Designing a minibinder against an acyl-CoA thioesterase

This site on an acyl-CoA thioesterase from Alphaproteobacteria poses a mixed chemical problem. Strand backbone, aromatic rings and charged side chains lie close together, and a binder must cover the greasy surfaces while replacing the water it strips from polar groups.

Target sequence: MTLHRLEHVVSFGDCDPAGIVFYPNYYAWMDATFHGYLRTSGPGHAALCRDLGARGVGLMETGMRYRAPASDGDRIEITLDAIDWAEKSLRASFTARVGARLIFEGFETRGLFVADAEGRLRAAPVAALRALLG

Starting binder, 89 residues: MPDEFVSHIKFEFEDDDGGYPAALEVEVTVTSDDIEAISVDHVIAAAELAAELAVRAAGLPIDLAGRKVKQEVEVGPTTLTVRLTYRLN

A model of the two together, with the target as the first chain:
Amino acid sequence: MTLHRLEHVVSFGDCDPAGIVFYPNYYAWMDATFHGYLRTSGPGHAALCRDLGARGVGLMETGMRYRAPASDGDRIEITLDAIDWAEKSLRASFTARVGARLIFEGFETRGLFVADAEGRLRAAPVAALRALLG
Amino acid sequence: MPDEFVSHIKFEFEDDDGGYPAALEVEVTVTSDDIEAISVDHVIAAAELAAELAVRAAGLPIDLAGRKVKQEVEVGPTTLTVRLTYRLN
């Protein structure tokens, strides 16, 4: 069910003056969760790119809906719940919780970017990437 | 207190097959029973940081300083929407 999990203890520096997590930090933690998945189900981002001749598994779009705040000292758990594979993209879905409290639901849409002969990046089919992640 | 945020970040590419992205759009919508209590400047600052984090997560060597080409703020009865557009090329 869960593809990967990241735990983070919220610190003072993650929070705004009102004492709750400054929401853009959630994007950083969601991204870290995706990369953690690449390291546990595959050889990690850099090795995947070398194996596929790619410049990156690059972010195209990301979003989230916030349900509740998190504060200094909270142990937030971010899970990668599913990946929906299309021909030239993937959509990773995430949930974040502090205990039973739902903090956010979010997603990242990514492509496999390869360089053409002129050095321009283009999205390539993702089937080979999917195969390397098990 | 039972405010809801929806945030969305999208890179726009010059052609359908990719390339370096031409633009970055960040949108944040806050829904609140007391929308007048929501700081517009705070939401703008959050959207600006979200843009910087998205560029970093995409692995792009782009400094966003001076690249914001549009900032839209829309205030409704229970909603505040901030939309930022950056030129990346």
């Amino acid at each position: 069910m869960t593809l990967h999990r990241l735990e983070h203890v919220v610190s003072f520096g993650d929070c705004d003056p009102a004492g709750i997590v400054f929401y853009p930090n959630y994007y950083a933690w969601m991204d870290a969760t995706f990369h953690g998945y690449l390291r546990t189900s595959g050889p990690g981002h850099a090795a995947l790119c070398r194996d596929l001749g790619a410049r990156g598994v690059g972010l195209m779009e990301t979003g989230m809906r916030y349900r509740a705040p998190a504060s200094d000292g909270d142990r937030i758990e971010i899970t990668l719940d599913a990946i929906d594979w299309a021909e030239k993209s993937l959509r990773a879905s995430f949930t974040a919780r502090v205990g039973a409290r739902l903090i956010f639901e979010g997603f990242e849409t990514r492509g496999l970017f390869v360089a053409d002969a002129e050095g321009r990046l283009r999205a390539a089919p993702v089937a080979a990437l999917r195969a390397l992640l098990g | 207190m039972p405010d809801e945020f929806v945030s969305h970040i999208k890179f726009e590419f010059e052609d359908d097959d990719g390339g370096y992205p031409a633009a970055l759009e960040v949108e944040v919508t806050v829904t609140s029973d007391d929308i007048e209590a929501i700081s517009v400047d705070h939401v703008i600052a959050a959207a600006e940081l979200a843009a910087e984090l998205a560029v970093r997560a995409a692995g792009l060597p782009i400094d966003l300083a001076g690249r914001k080409v549009k900032q839209e703020v829309e205030v409704g009865p229970t909603t505040l929407t901030v939309r930022l557009t950056y030129r990346l090329n």

Every structure here is computed, and every verdict on binding is a prediction drawn from those models, not a measurement. Each step makes one or more replacements in the parent, the best design so far. Residues belong to the binder unless labelled as the target's.

1. Problem: What does A54->G do in the binder's first helix? Solution: It is expected to reduce affinity sharply. Either residue only grazes target L59, but V28 loses target Y23, and H42 loses its hydrogen bond to target D16. Glycine's flexibility may unsettle the helix. The parent stays.

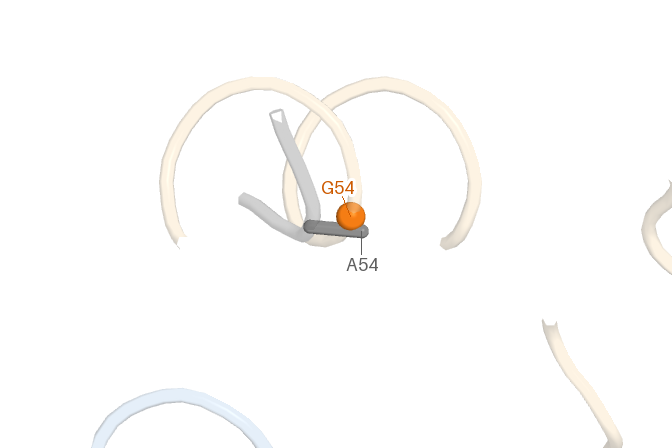
A54->G, with no target residue near enough to draw; close-ups show old side chains in gray, new ones in orange and target residues in blue. Each close-up shows one of several predicted models, with close polar atoms joined by dashes; the discussion ignores those that don't recur across predictions.

2. Problem: How do the loop replacements G18->I, A37->G and N89->R fare together? Solution: They are predicted to be deleterious and are dropped. I18 reaches target F113, L121, R122 and A123, far more than glycine does, while positions 37 and 89 stay off the interface. F11, however, loses target L59. Added contact does not guarantee improvement, and no single replacement can be blamed.

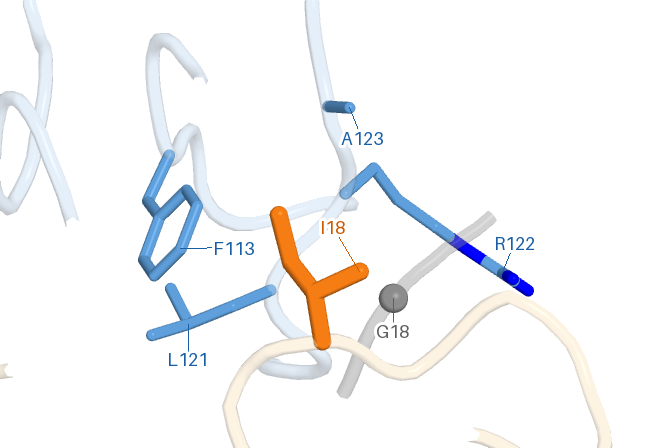
G18->I with target F113, L121, R122 and A123.

3. Problem: What follows from F13->Y in the first strand? Solution: The replacement is predicted to be neutral. Phenylalanine rests against target F113, whereas tyrosine only brushes it, so this ring contact seems able to loosen at little cost. The parent keeps F13.

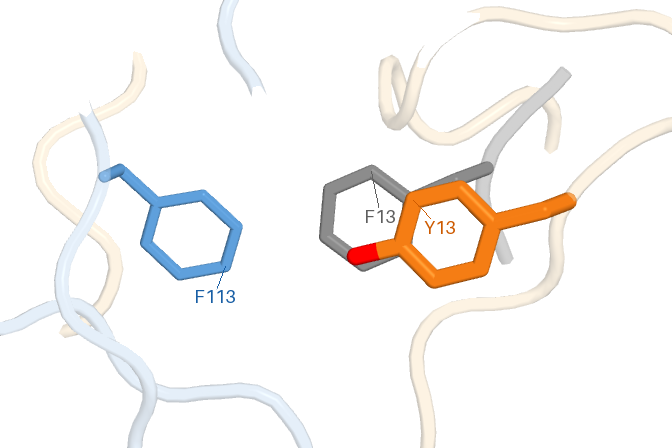
F13->Y with target F113.

4. Problem: What if F13->Y comes with A50->G and Y86->F? Solution: The combination is expected to reduce affinity and is not kept. The binder shifts, and Y13 meets target R120 and hydrogen-bonds to the backbone of target L121. Helical position 50 gives up target P24 and Y27, while position 86, in the fourth strand, remains away from the target. Since F13->Y alone is predicted to be neutral, the lost methyl at 50 is a plausible but unisolated cause.

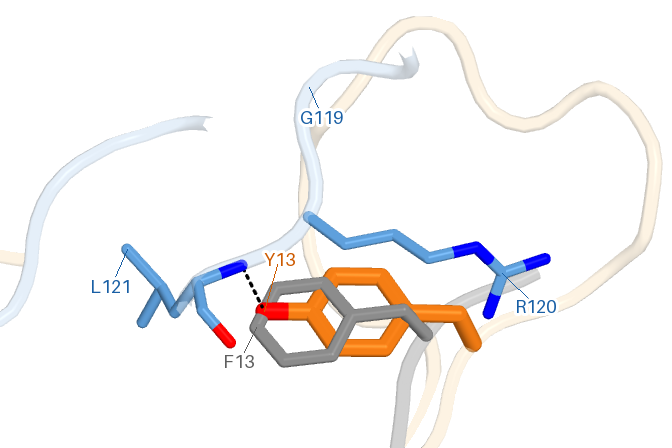
F13->Y with target G119, R120 and L121, the old binder overlaid on the new pose.

5. Problem: What comes of K10->L, V28->I and L53->A? Solution: A strongly deleterious effect is predicted, and the parent stands. The two strand positions keep their partners, L10 with target E61 and I28 with target Y23, though leucine cannot complement a carboxylate as lysine can. In the helix, A53 hardly reaches target P24, which leucine covers. F11 also loses its packing against target M60. Any of the replacements could contribute.

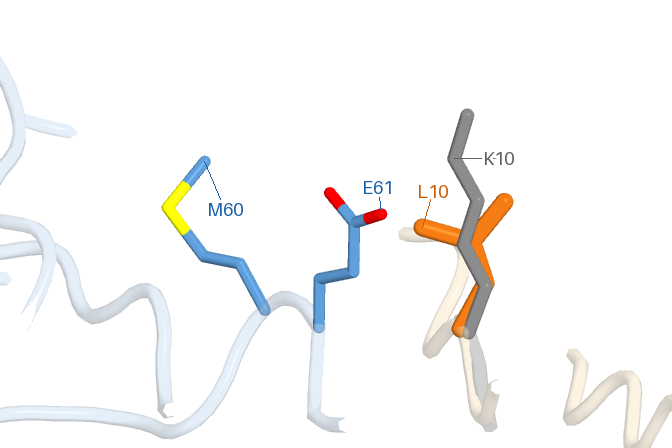
K10->L with target M60 and E61.

6. Problem: How does A57->N affect the far end of the first helix? Solution: Predicted affinity is essentially unchanged. Both residues lie against target D31, suggesting room for a small polar group but no reward for it. A57 stays.

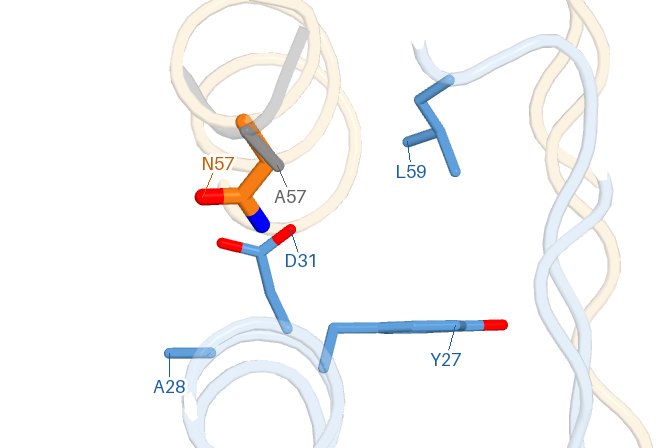
A57->N with target Y27, A28, D31 and L59.

7. Problem: What is the effect of V28->L in the second strand? Solution: It is expected to reduce affinity greatly and is discarded. Leucine still touches target Y23, but H42 loses target D16 and F22. The extra bulk may disturb how the helix sits against the binder's sheet, which could also apply to isoleucine in step 5.

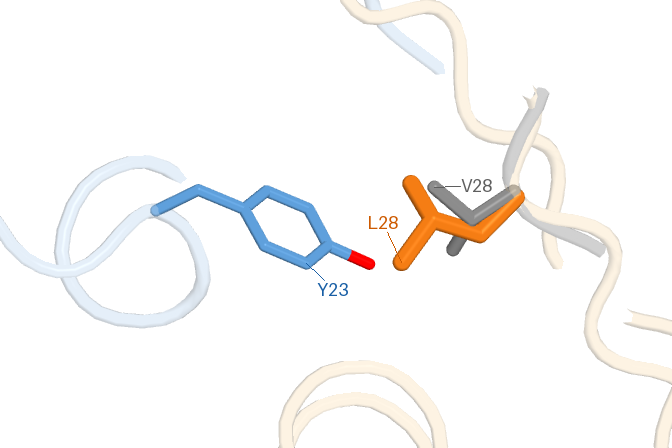
V28->L with target Y23.

8. Problem: How does the first strand respond to F11->L? Solution: The predicted effect is strongly deleterious. The backbone hydrogen bond to target M60 survives, but side-chain packing against target L59 and M60 disappears, as does the hydrogen bond from S7 to target Y23. Leucine apparently cannot cover this greasy patch as the ring does. F11 stays.

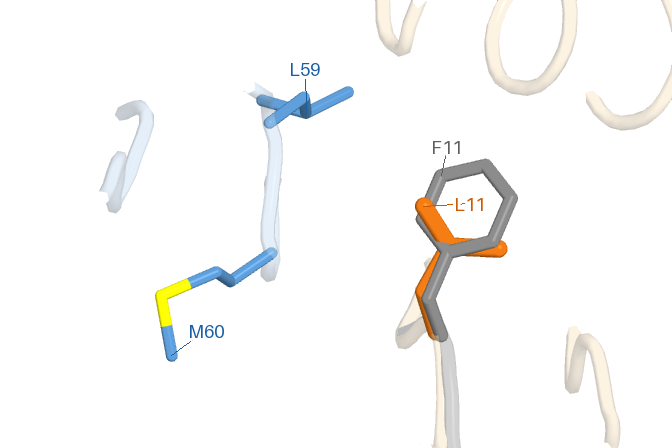
F11->L with target L59 and M60.

9. Problem: What happens with E4->D, F5->I and D17->P together? Solution: They are expected to enhance affinity, and this design becomes the parent. In the opening loop, E4 forms a salt bridge with target R65, whereas D4 touches that arginine and bridges to target R67. I5 preserves the packing and backbone bond with target Y66. Loop residue P17 gives up aspartate's backbone bond to target A123 and only skims target R120.

The binder also shifts: F11 gains target E61 and T62, F13 gains target L121, and the helix now sets L49 against target Y27 and A28. The new seating may explain the gain, though this step cannot divide the credit. The bond from H42 to target D16 vanishes here too, so its loss alone is unlikely to explain the earlier setbacks.

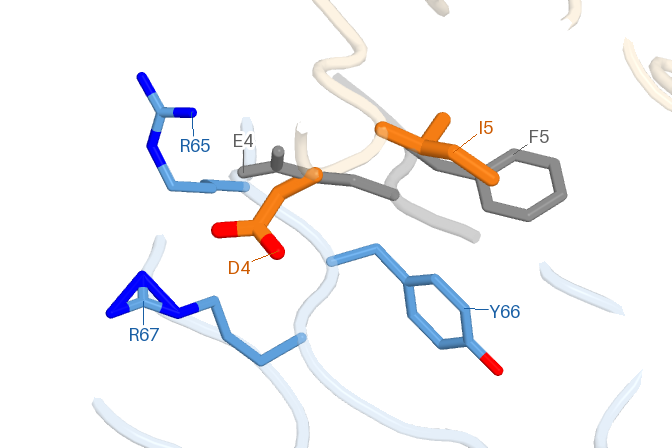
F5->I and E4->D with target R65, Y66 and R67.

10. Problem: What does H8->L do in the first strand? Solution: It is expected to reduce affinity severely, so H8 remains. Both side chains contact target E61 and F107, but only histidine hydrogen-bonds to the glutamate. Leucine probably shields the carboxylate from water without offering it a partner.

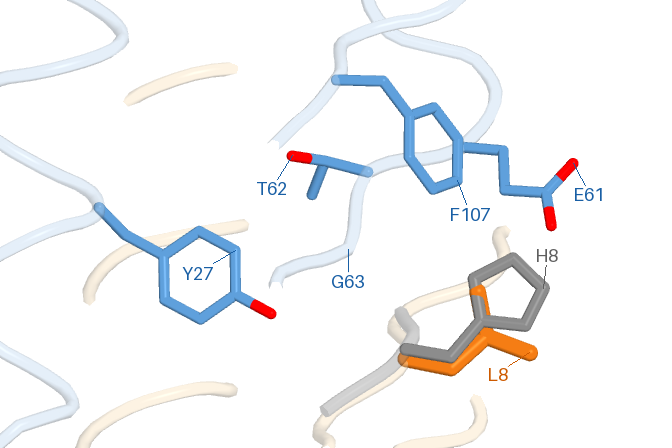
H8->L with target Y27, E61, T62, G63 and F107.

11. Problem: What follows from L49->A in the first helix? Solution: This replacement is predicted to be highly deleterious and is dropped. Leucine lies against target Y27 and A28, whereas alanine meets target F22 and P24 in a shifted pose. F11 and F13 lose the contacts gained in step 9, suggesting that leucine's bulk holds the binder in its newer seating.

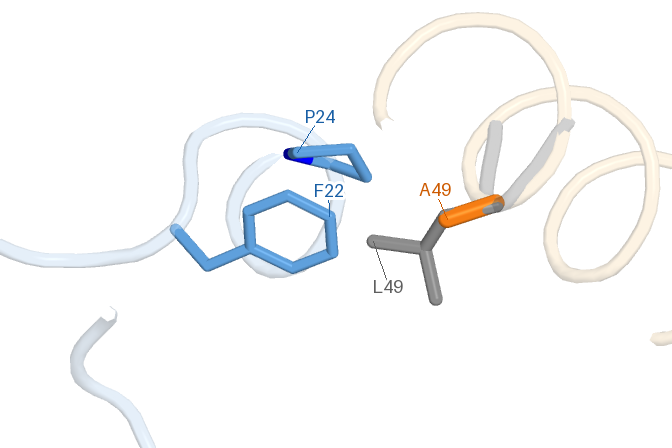
L49->A with target F22 and P24, the old binder overlaid on the new pose.

12. Problem: How do L53->K, A57->G and A58->M fare in the same helix? Solution: A large drop in affinity is expected, and the parent is retained. K53 touches target D31, as leucine does, but forms no salt bridge. G57 loses alanine's backbone bond to target V57. M58 keeps contact with target F113, while F13 loses target F113 and L121. Crowding by methionine or loosening by glycine could be responsible, but neither is tested alone.

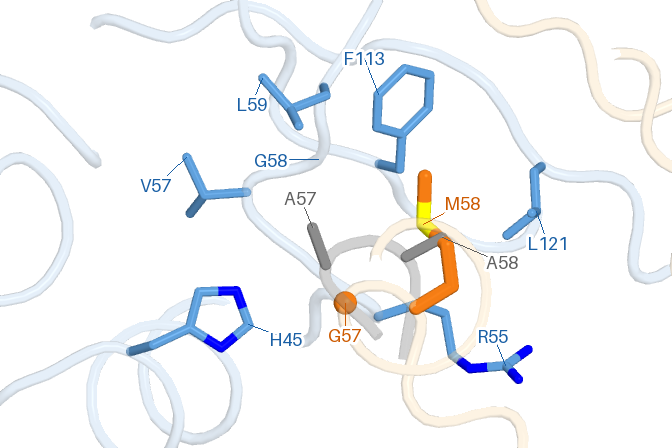
A57->G and A58->M with target H45, R55, V57, G58, L59, F113 and L121.

13. Problem: What does the first strand make of I9->Y? Solution: The prediction is deleterious, and I9 stays. Tyrosine keeps the contacts with target Y27 and T62, including the backbone bond to the latter. However, S7 loses its packing and backbone bond with target Y27, and H8 fits less closely against target E61. The larger ring seems to displace its neighbours.

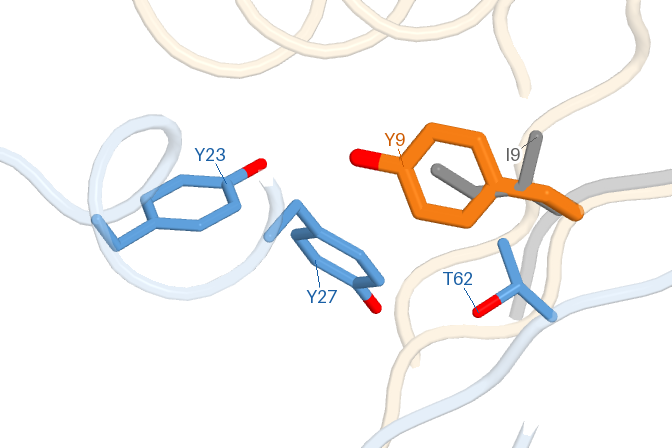
I9->Y with target Y23, Y27 and T62.

14. Problem: What does I5->F do at the start of that strand? Solution: It is expected to enhance affinity and gives a new parent. Phenylalanine retains the packing and backbone bond with target Y66 and also reaches target Y23, as does M1 now. A ring spanning both tyrosines plausibly outweighs the loss of the A57 bond to target V57. Because this restores the starting residue, the gain in step 9 probably comes from D4, P17 or both.

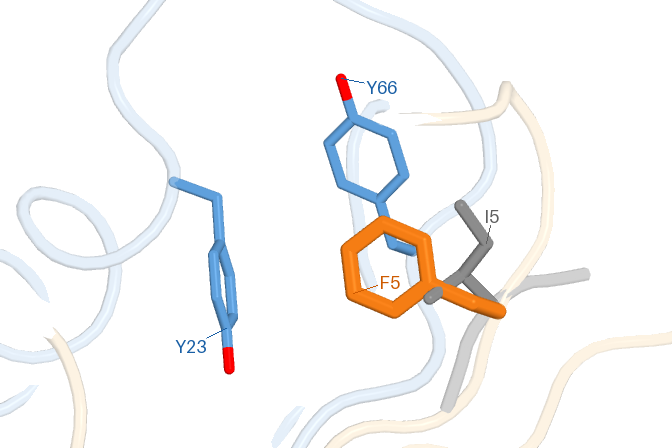
I5->F with target Y23 and Y66.

15. Problem: What results from D16->N, A46->R and A58->P? Solution: Together they are predicted to be very deleterious and are set aside. Loop position 16 stays at the fringe of target R120. In the helix, R46 adds target Y27 to alanine's contacts with target Y23 and P24, while P58 trades target F113 for target R55. S7 loses target Y23, and F13 loses target F113. Arginine may crowd the tyrosines and proline may distort the helix end, but their effects cannot be separated.

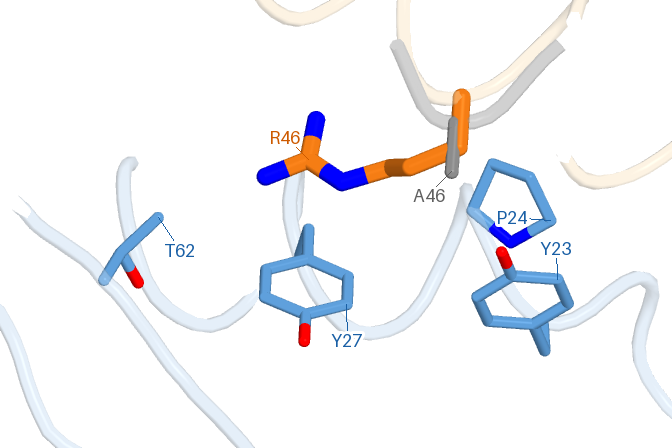
A46->R with target Y23, P24, Y27 and T62.

16. Problem: What about L60->Y, in the loop after the helix? Solution: A neutral result is predicted. Either side chain makes only glancing contact with target R55, so the ring seems to find little to engage. The parent is unchanged.

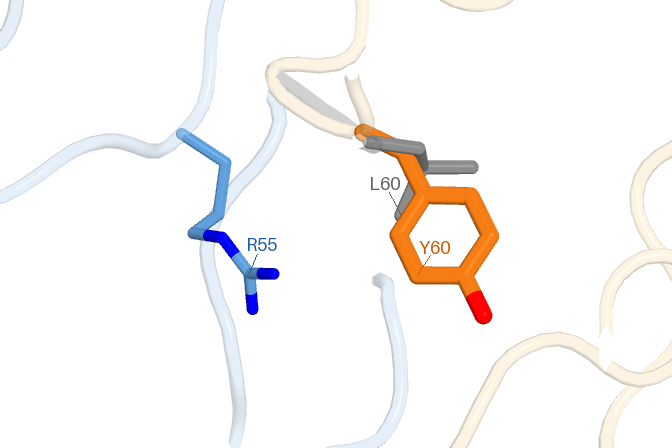
L60->Y with target R55.

17. Problem: What is the effect of D15->V at the end of the first strand? Solution: Affinity is expected to stay about level, and D15 is kept. Valine abandons the contact with target R120 and the salt bridge to target R122, and D4 loses its bridge to target R67. These ion pairs may gain little over interacting with water.

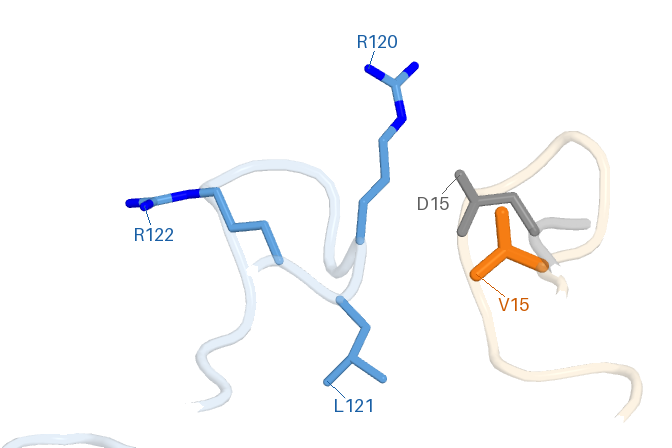
D15->V with target R120, L121 and R122.

18. Problem: How does the loop replacement P61->Y turn out? Solution: It is predicted to be neutral and is not carried forward. Neither residue holds a lasting contact with the target. D4 again loses its bridge to target R67, for no evident local reason and at no apparent cost.

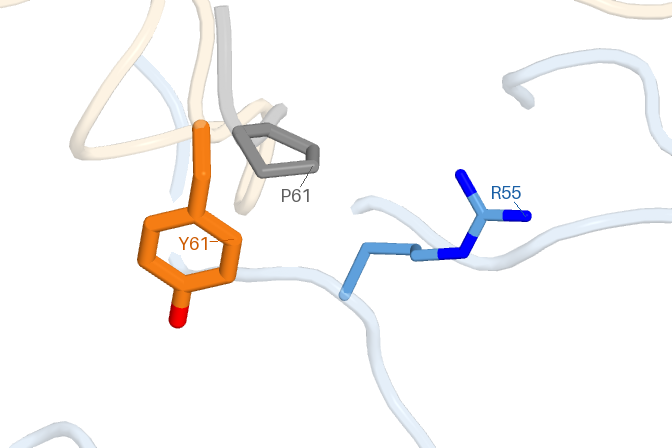
P61->Y with target R55.

The best design is the one from step 14, which differs from the start only by E4->D and D17->P. Its modelled interface is confident and its predicted binding is far better than the start's, though the two replacements are never tested apart.

Final binder: MPDDFVSHIKFEFEDDPGGYPAALEVEVTVTSDDIEAISVDHVIAAAELAAELAVRAAGLPIDLAGRKVKQEVEVGPTTLTVRLTYRLN

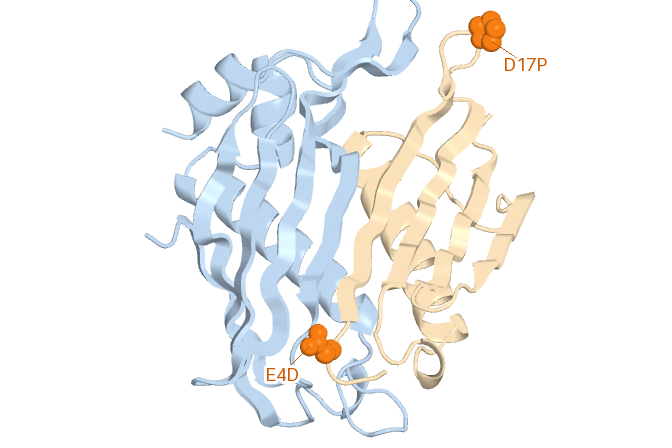
The final complex, with the target in pale blue, the binder in pale orange and side chains that differ from the start as orange spheres.

The predictions favor a first strand whose backbone pairs with target Y66, M64, T62 and M60. Along it, they favor phenylalanine at 5 against target Y23 and Y66, a hydrogen-bonding histidine at 8 for target E61, compact isoleucine at 9 beside target Y27, and phenylalanine at 11 over target L59 and M60. S7 bonds to both helical tyrosines of the target but is never varied. The binder's helix appears to need leucine's bulk at 49, near target P24 and A28, and the pairing of D4 with P17 is worth keeping.

Positions 60 and 61 tolerate tyrosine, and the charge at 15 seems dispensable. The predictions argue against glycine within the helix, a purely greasy residue at 8, enlarging position 9, and shrinking position 11 or 49. In the starting pose, they also disfavor a larger side chain at 28.